Side-chain changes in a minibinder against an actinomycete translational repressor

The target was a protein from Actinomycetes annotated as the cytotoxic translational repressor of a toxin-antitoxin stability system, or possibly one domain of it.

Target sequence: MTWPAASRKDHLRFCENEGWQEVGRATGGRVNHYLTFQLPLPDGRVLRTRISDPPNKDTYGAGLWKRILRDQLDVDEAAFWACVRDNVPPPRGMPTPERESIPVDLYRLLIGKAGLSEREVSAMTRDEAITAVATYWSRGE

Starting binder sequence: DESLAELIRRLRKYGRKARIYRYAYYFLLREYRRLAGLSGAARRREERKLRAIARAYLRQAEKEQ

Computed backbone of the complex, before any changes:
């Protein structure tokens, strides 16, 4: 699917919705023509992005925007627009669990609290285990 | 009624604190994107299931505060 060209206003909206922090704000003049934002991630990285000040409705060229997405925001186009339009947090900065293994935390919860057998839990995918825990907690109310 | 997007956003902070909420958070994000391939009743049905999952995790996380 073709995504619309992103404007400087869209870029700002993304930072606002994800909760980026403005840094190095110059209050004394017109020398700094950029807003700079930082986002500390749980994995220890600190993302940094810059937007022309004031952010307007002018769009980025495709090549520049691709580099901004990759190098500054660390998101794909779909995640960018989901954040801007739907306020959905982008999926990075948290370690992605290994696919196809059941983390020991889920395993212990299902056996120890939900009363499932080791055989039942060992036959589950990670997605099934996540869903089973939700079912268990839903019965508690 | 909170939307699925709102529920996922609320779950994010608990995912930063504990692994069990992080697994659910990433699962819900992936499933949220898959909804783009669905429409009509199928989309509404899947979204309703995902909201129920998100609410269960949020309720538990908030009880643990």
């Amino acid at each position: 699917m073709t995504w619309p060209a992103a404007s400087r206003k869209d870029h700002l909206r993304f930072c606002e919705n994800e909760g980026w922090q403005e840094v190095g704000r110059a209050t004394g003049g017109r020398v700094n023509h950029y807003l700079t934002f930082q986002l500390p991630l749980p994995d220890g990285r600190v993302l940094r992005t810059r937007i022309s000040d004031p952010p307007n409705k002018d769009t980025y060229g495709a090549g520049l925007w691709k580099r901004i997405l990759r190098d500054q925001l660390d998101v794909d186009e779909a995640a960018f627009w989901a954040c801007v339009r739907d306020n959905v947090p982008p999926p990075r900065g948290m370690p992605t669990p290994e696919r196809e293994s059941i983390p020991v935390d889920l395993y212990r919860l299902l056996i120890g609290k939900a009363g499932l057998s080791e055989r039942e839990v060992s036959a589950m995918t990670r997605d099934e285990a996540i869903t089973a825990v939700a079912t268990y907690w839903s019965r508690g109310e | 009624d909170e939307s699925l997007a709102e529920l996922i956003r609320r779950l994010r902070k608990y995912g930063r604190k504990a692994r069990i909420y992080r697994y659910a958070y990433y699962f819900l994000l992936r499933e949220y994107r898959r909804l783009a391939g669905l429409s009509g009743a199928a989309r509404r049905r899947e979204e309703r299931k995902l909201r129920a999952i998100a609410r269960a995790y949020l309720r538990q996380a908030e009880k643990e505060q």

The site on the target combined a hydrophobic helical surface (L106, I130, V133, A134 and W137), a proline-rich loop (P89, P91 and M94) and several acidic residues (D86, D105, D127 and E141). The 65-residue minibinder met it mainly through the second and third of its three helices. All structures, and every verdict on a mutation's effect on binding, were computed rather than measured. Each mutant was made from the best design so far, called the working design, and replaced it only if predicted to bind better.

(1) G15D placed a carboxylate in the binder's helix 1, where glycine had only grazed target M94. The mutant was predicted to behave as a binder equivalent to the working design. The aspartate found no stable partner, which probably explained its lack of effect.

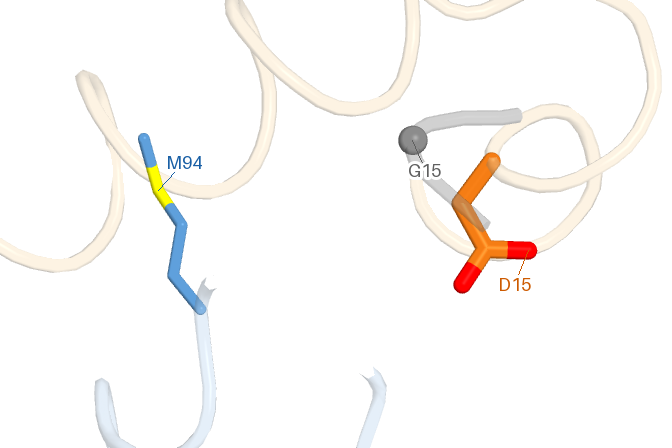
G15D near target M94, with the old side chain in gray, the new one in orange and target residues in blue. The close-ups each come from a single predicted structure, whose polar contacts are dashed; the text goes by what most predictions agree on, which may be fewer bonds.

(2) R19S, F27M and E31K altered helix 2, where R19 had formed a salt bridge with target D105, F27 had rested against target D127 and I130, and E31 had lain near D127. With these mutations, affinity was expected to rise, and all three were kept. S19 hydrogen-bonded to D105, M27 retained the phenylalanine's partners, and K31 formed a salt bridge with D127. Turning repulsion into attraction was a plausible cause, although E31K was never tested alone.

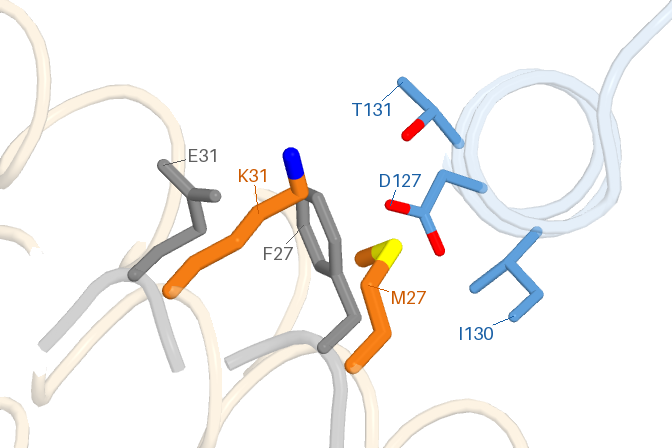
F27M and E31K with target D127, I130 and T131.

(3) Y23F removed the hydroxyl from a helix 2 ring lying against target P103, L106 and I130. Engineered into the working design, it preserved predicted binding. Phenylalanine kept the same neighbours, suggesting that the ring mattered more than the hydroxyl in this setting.

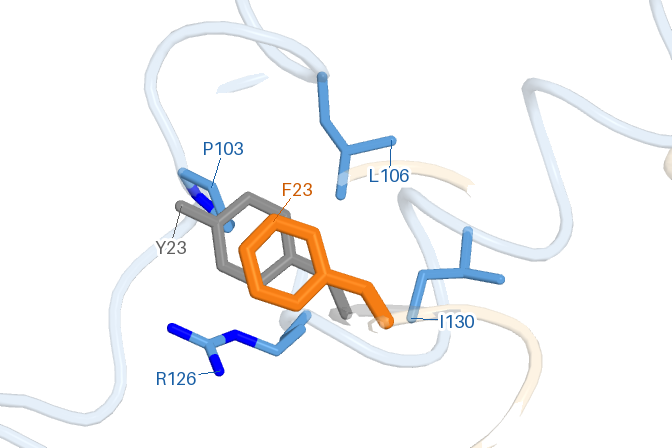
Y23F with target P103, L106, R126 and I130.

(4) R9H, A24T and Y57F changed one residue in each helix. R9 had brushed target N87 and A24 target I130, while Y57 had covered target I130, V133, A134 and W137 and hydrogen-bonded to the I130 backbone. With these in place, modelled binding was weaker. F57 kept the packing but lost the hydrogen bond, and T24 pressed against I130 as binder Y23 lost that contact. Either could have been costly; H9 remained peripheral.

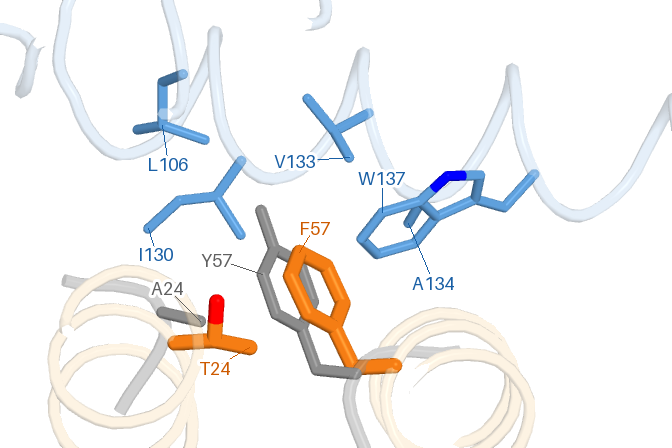
Y57F and A24T with target I130, V133, A134 and W137.

(5) I20M and L29M replaced branched helix 2 residues, the first touching target L106 and W137 and the second target M94. The mutant behaved computationally much like the working design. M20 added target L109 and D105, the latter with a backbone hydrogen bond, and M29 moved to target V88 and P91. Methionine's flexibility, or binder Y23 losing target I130, may have offset these gains.

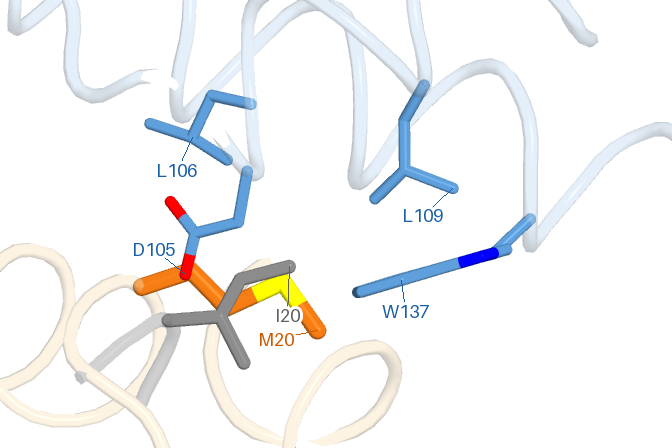
I20M with target D105, L106, L109 and W137.

(6) Y57R and Q60M altered helix 3, where Y57 had spanned the target's surface from I130 to W137 and Q60 had leaned on W137. For a binder carrying both, predicted affinity fell sharply. No reliable bound arrangement emerged, so new contacts could not be assigned. A charge replacing an aromatic ring on a hydrophobic patch was a likely, though unisolated, cause.

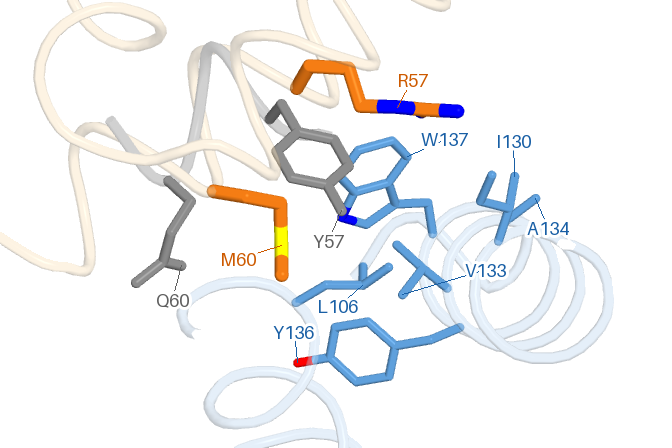
Y57R and Q60M with target I130, V133, A134 and W137.

(7) R30M removed a helix 2 salt bridge to target D127, and A56H enlarged a helix 3 residue seated against target A134. Introduced together, they greatly loosened predicted binding, and the binder could not be placed with confidence. The lost charge pair, crowding at A134, or both may have been responsible.

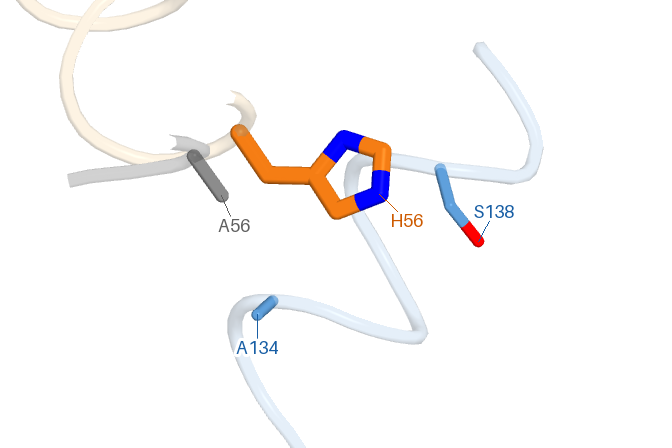
A56H with target A134 and S138.

(8) L29S put a small polar residue in helix 2, where leucine had touched target M94. With it in place, computed binding was about the same. S29 lay against target P91, and binder R22 picked up M94, suggesting that this position did not require a large hydrophobic group.

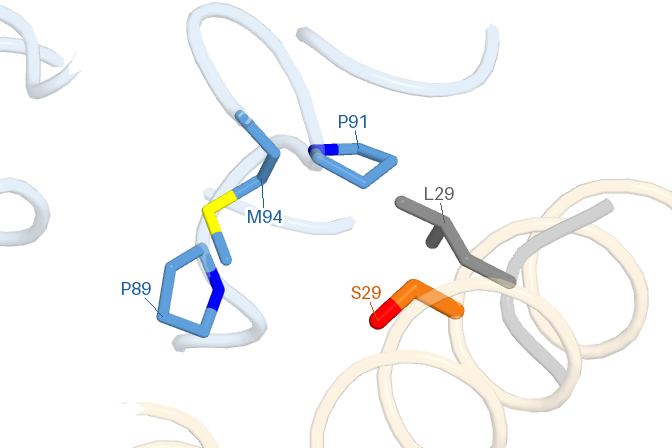
L29S with target P89, P91 and M94.

(9) R9K and M27Q changed a helix 1 residue skimming target N87 and the helix 2 methionine resting on target D127 and I130. The mutant was modelled as a severely compromised binder. K9 and Q27 hydrogen-bonded to the target backbone at N17 and D127, respectively, but binder K31 lost its salt bridge to D127. That loss and a polar amide beside I130 probably outweighed the new bonds, though K9 could have contributed.

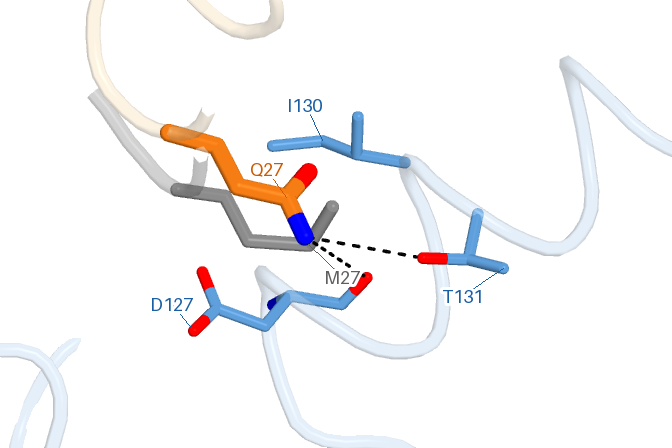
M27Q with target D127, I130 and T131.

(10) Y21M replaced a helix 2 tyrosine that by then made only glancing contact with target W137. Affinity was predicted to rise, and the mutation joined the working design. M21 itself scarcely reached W137, but binder I20 and Y23 now met target D105, Y23 with a hydrogen bond. The benefit seemed indirect, perhaps because losing the bulky ring let its neighbours settle.

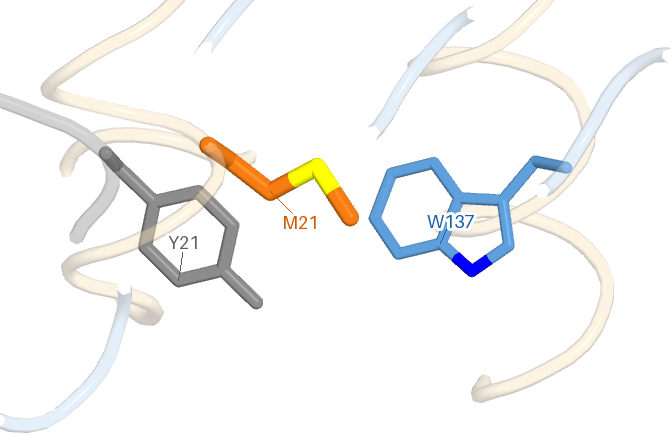
Y21M with target W137.

(11) R9Q neutralised the helix 1 arginine, which now lay against target N87. Engineered into the working design, it left predicted binding essentially unchanged. Q9 only brushed target N17, N87 and P89, so the charge here appeared dispensable.

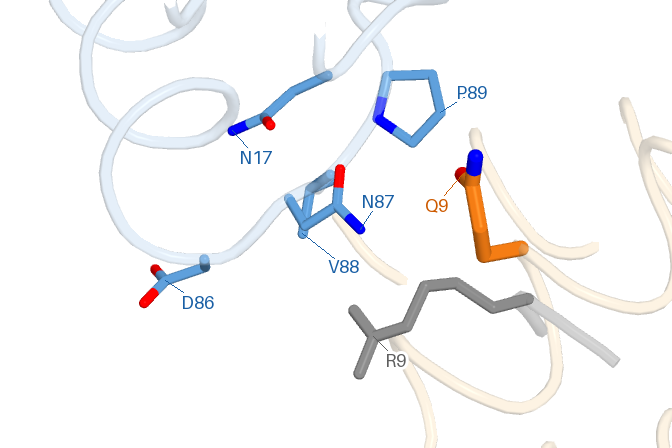
R9Q with target N17, N87 and P89.

(12) M27Y and R30F introduced aromatic rings into helix 2, where M27 had contacted target D127 and I130 and R30 had paired with D127. With both in place, modelled binding was far weaker, and no dependable complex was obtained. Since position 27 had earlier accommodated phenylalanine, suspicion fell more on the lost salt bridge, although the mutations were not separated.

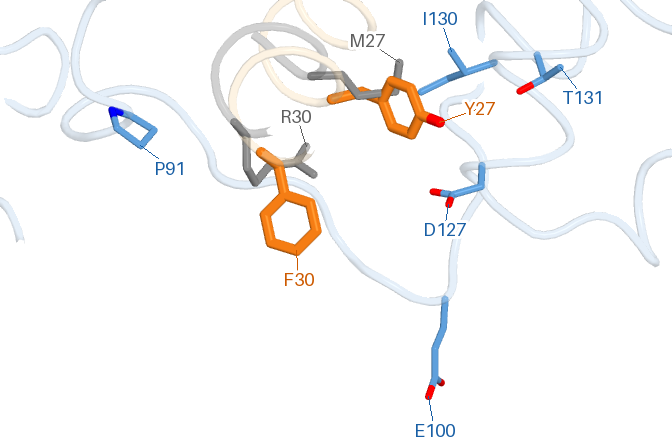
M27Y and R30F with target D127, I130 and T131.

(13) S19Y enlarged the helix 2 serine that hydrogen-bonded to target D105. The mutant was predicted to be a poorer binder. Y19 hardly reached D105, and binder Y23 also lost its hold on that aspartate, suggesting that the ring disrupted a small polar network.

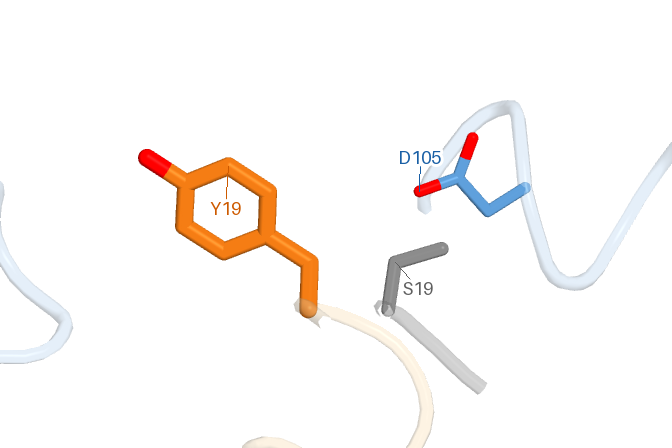
S19Y with target D105.

(14) D1S and G15A changed the binder's N-terminus and helix 1, at positions with no persistent target contact. For a binder carrying both, expected affinity rose, and both were retained. Neither new residue engaged the target, and a new contact between binder Y32 and target A82 did little to explain the gain. Alanine may have stabilised the helix, but this was not tested separately.

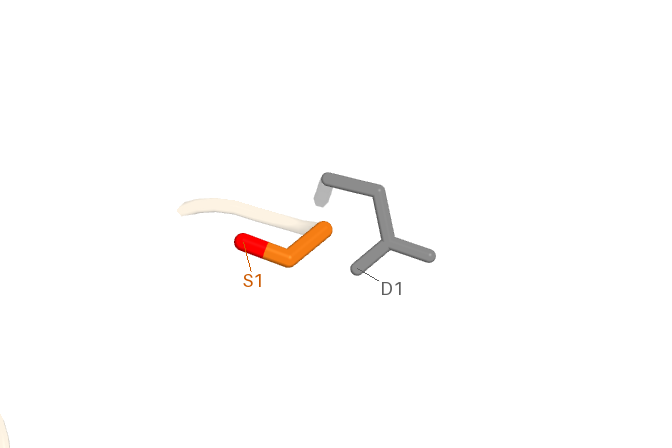
D1S, with no target residue close enough to be drawn.

(15) M27N and Y32K altered helix 2, where M27 had lain on target D127 and I130, and Y32 had contacted target A82, D86 and V88, hydrogen-bonding to D86. Together they greatly loosened computed binding. The binder shifted: N27 hydrogen-bonded to D127 while still touching I130, K32 moved to target P89, and binder Y23 lost its bond to target D105. Reduced hydrophobic packing at either position might have unseated the helix.

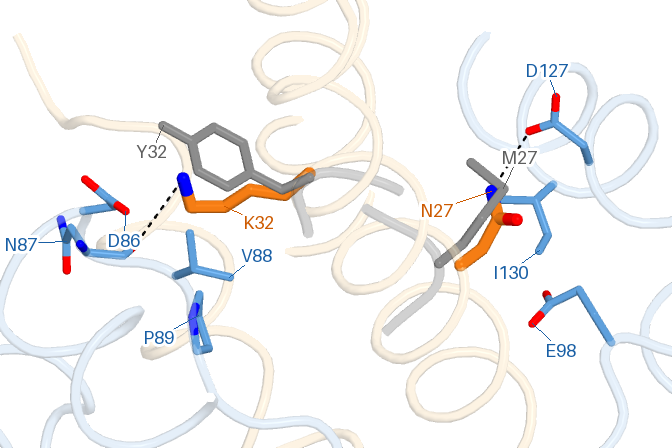
Y32K and M27N with target D86, V88, P89, D127 and I130.

(16) R33I and I53L changed helices 2 and 3. R33 had formed a salt bridge with target D76 and touched target A79 and P91, while I53 had rested on target T131 and A134. With both in place, predicted binding was stronger, and they were kept. I33 nestled against target A78, A79 and P91, binder A36 reached target W3, and L53 made only light contacts. Better nonpolar fit around I33 may have outweighed the lost salt bridge, though neither mutation was isolated.

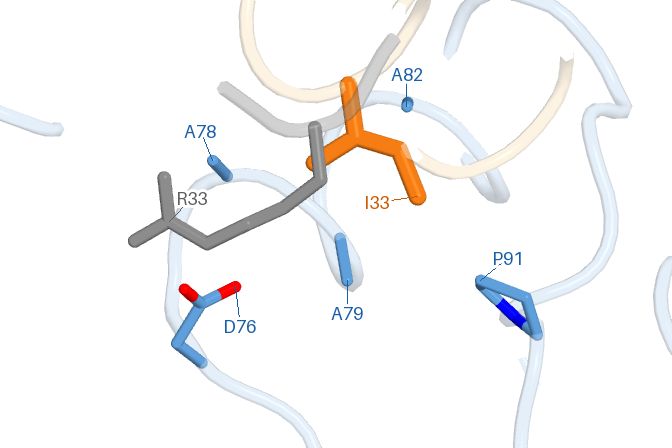
R33I with target D76, A78, A79 and P91.

This last mutant was the best design overall, carrying D1S, G15A, R19S, Y21M, F27M, E31K, R33I and I53L. It was predicted to bind far better than the starting design, with a confidently modelled interface.

Final binder sequence: SESLAELIRRLRKYARKASIMRYAYYMLLRKYIRLAGLSGAARRREERKLRALARAYLRQAEKEQ

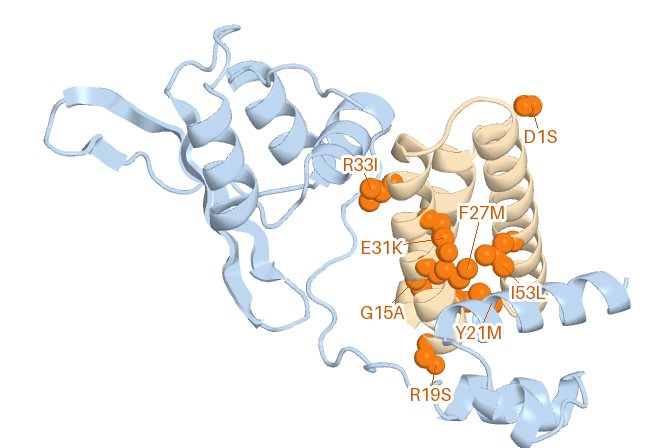
The final complex, with the target in pale blue, the binder in pale orange and side chains differing from the start as orange spheres.

The predictions favored a hydrophobic centre on target L106, I130, A134 and W137. On the binder, this meant tyrosine at 57 with its bond to the target backbone, a ring at 23, nonpolar residues at 20 and 27, and probably a small residue at 56. Around that centre they favored positive charges at 30 and 31 facing target D127, a small hydrogen-bonding residue at 19 facing target D105, and tyrosine at 32 facing target D86. Methionine was preferred to tyrosine at 21, a nonpolar residue appeared to suit 33, and positions 9 and 29 tolerated some change. The changes to avoid were a bulky ring at 19 and, on evidence from combined mutations only, polar amides at 27, loss of arginine at 30 and replacement of tyrosine at 32 or 57.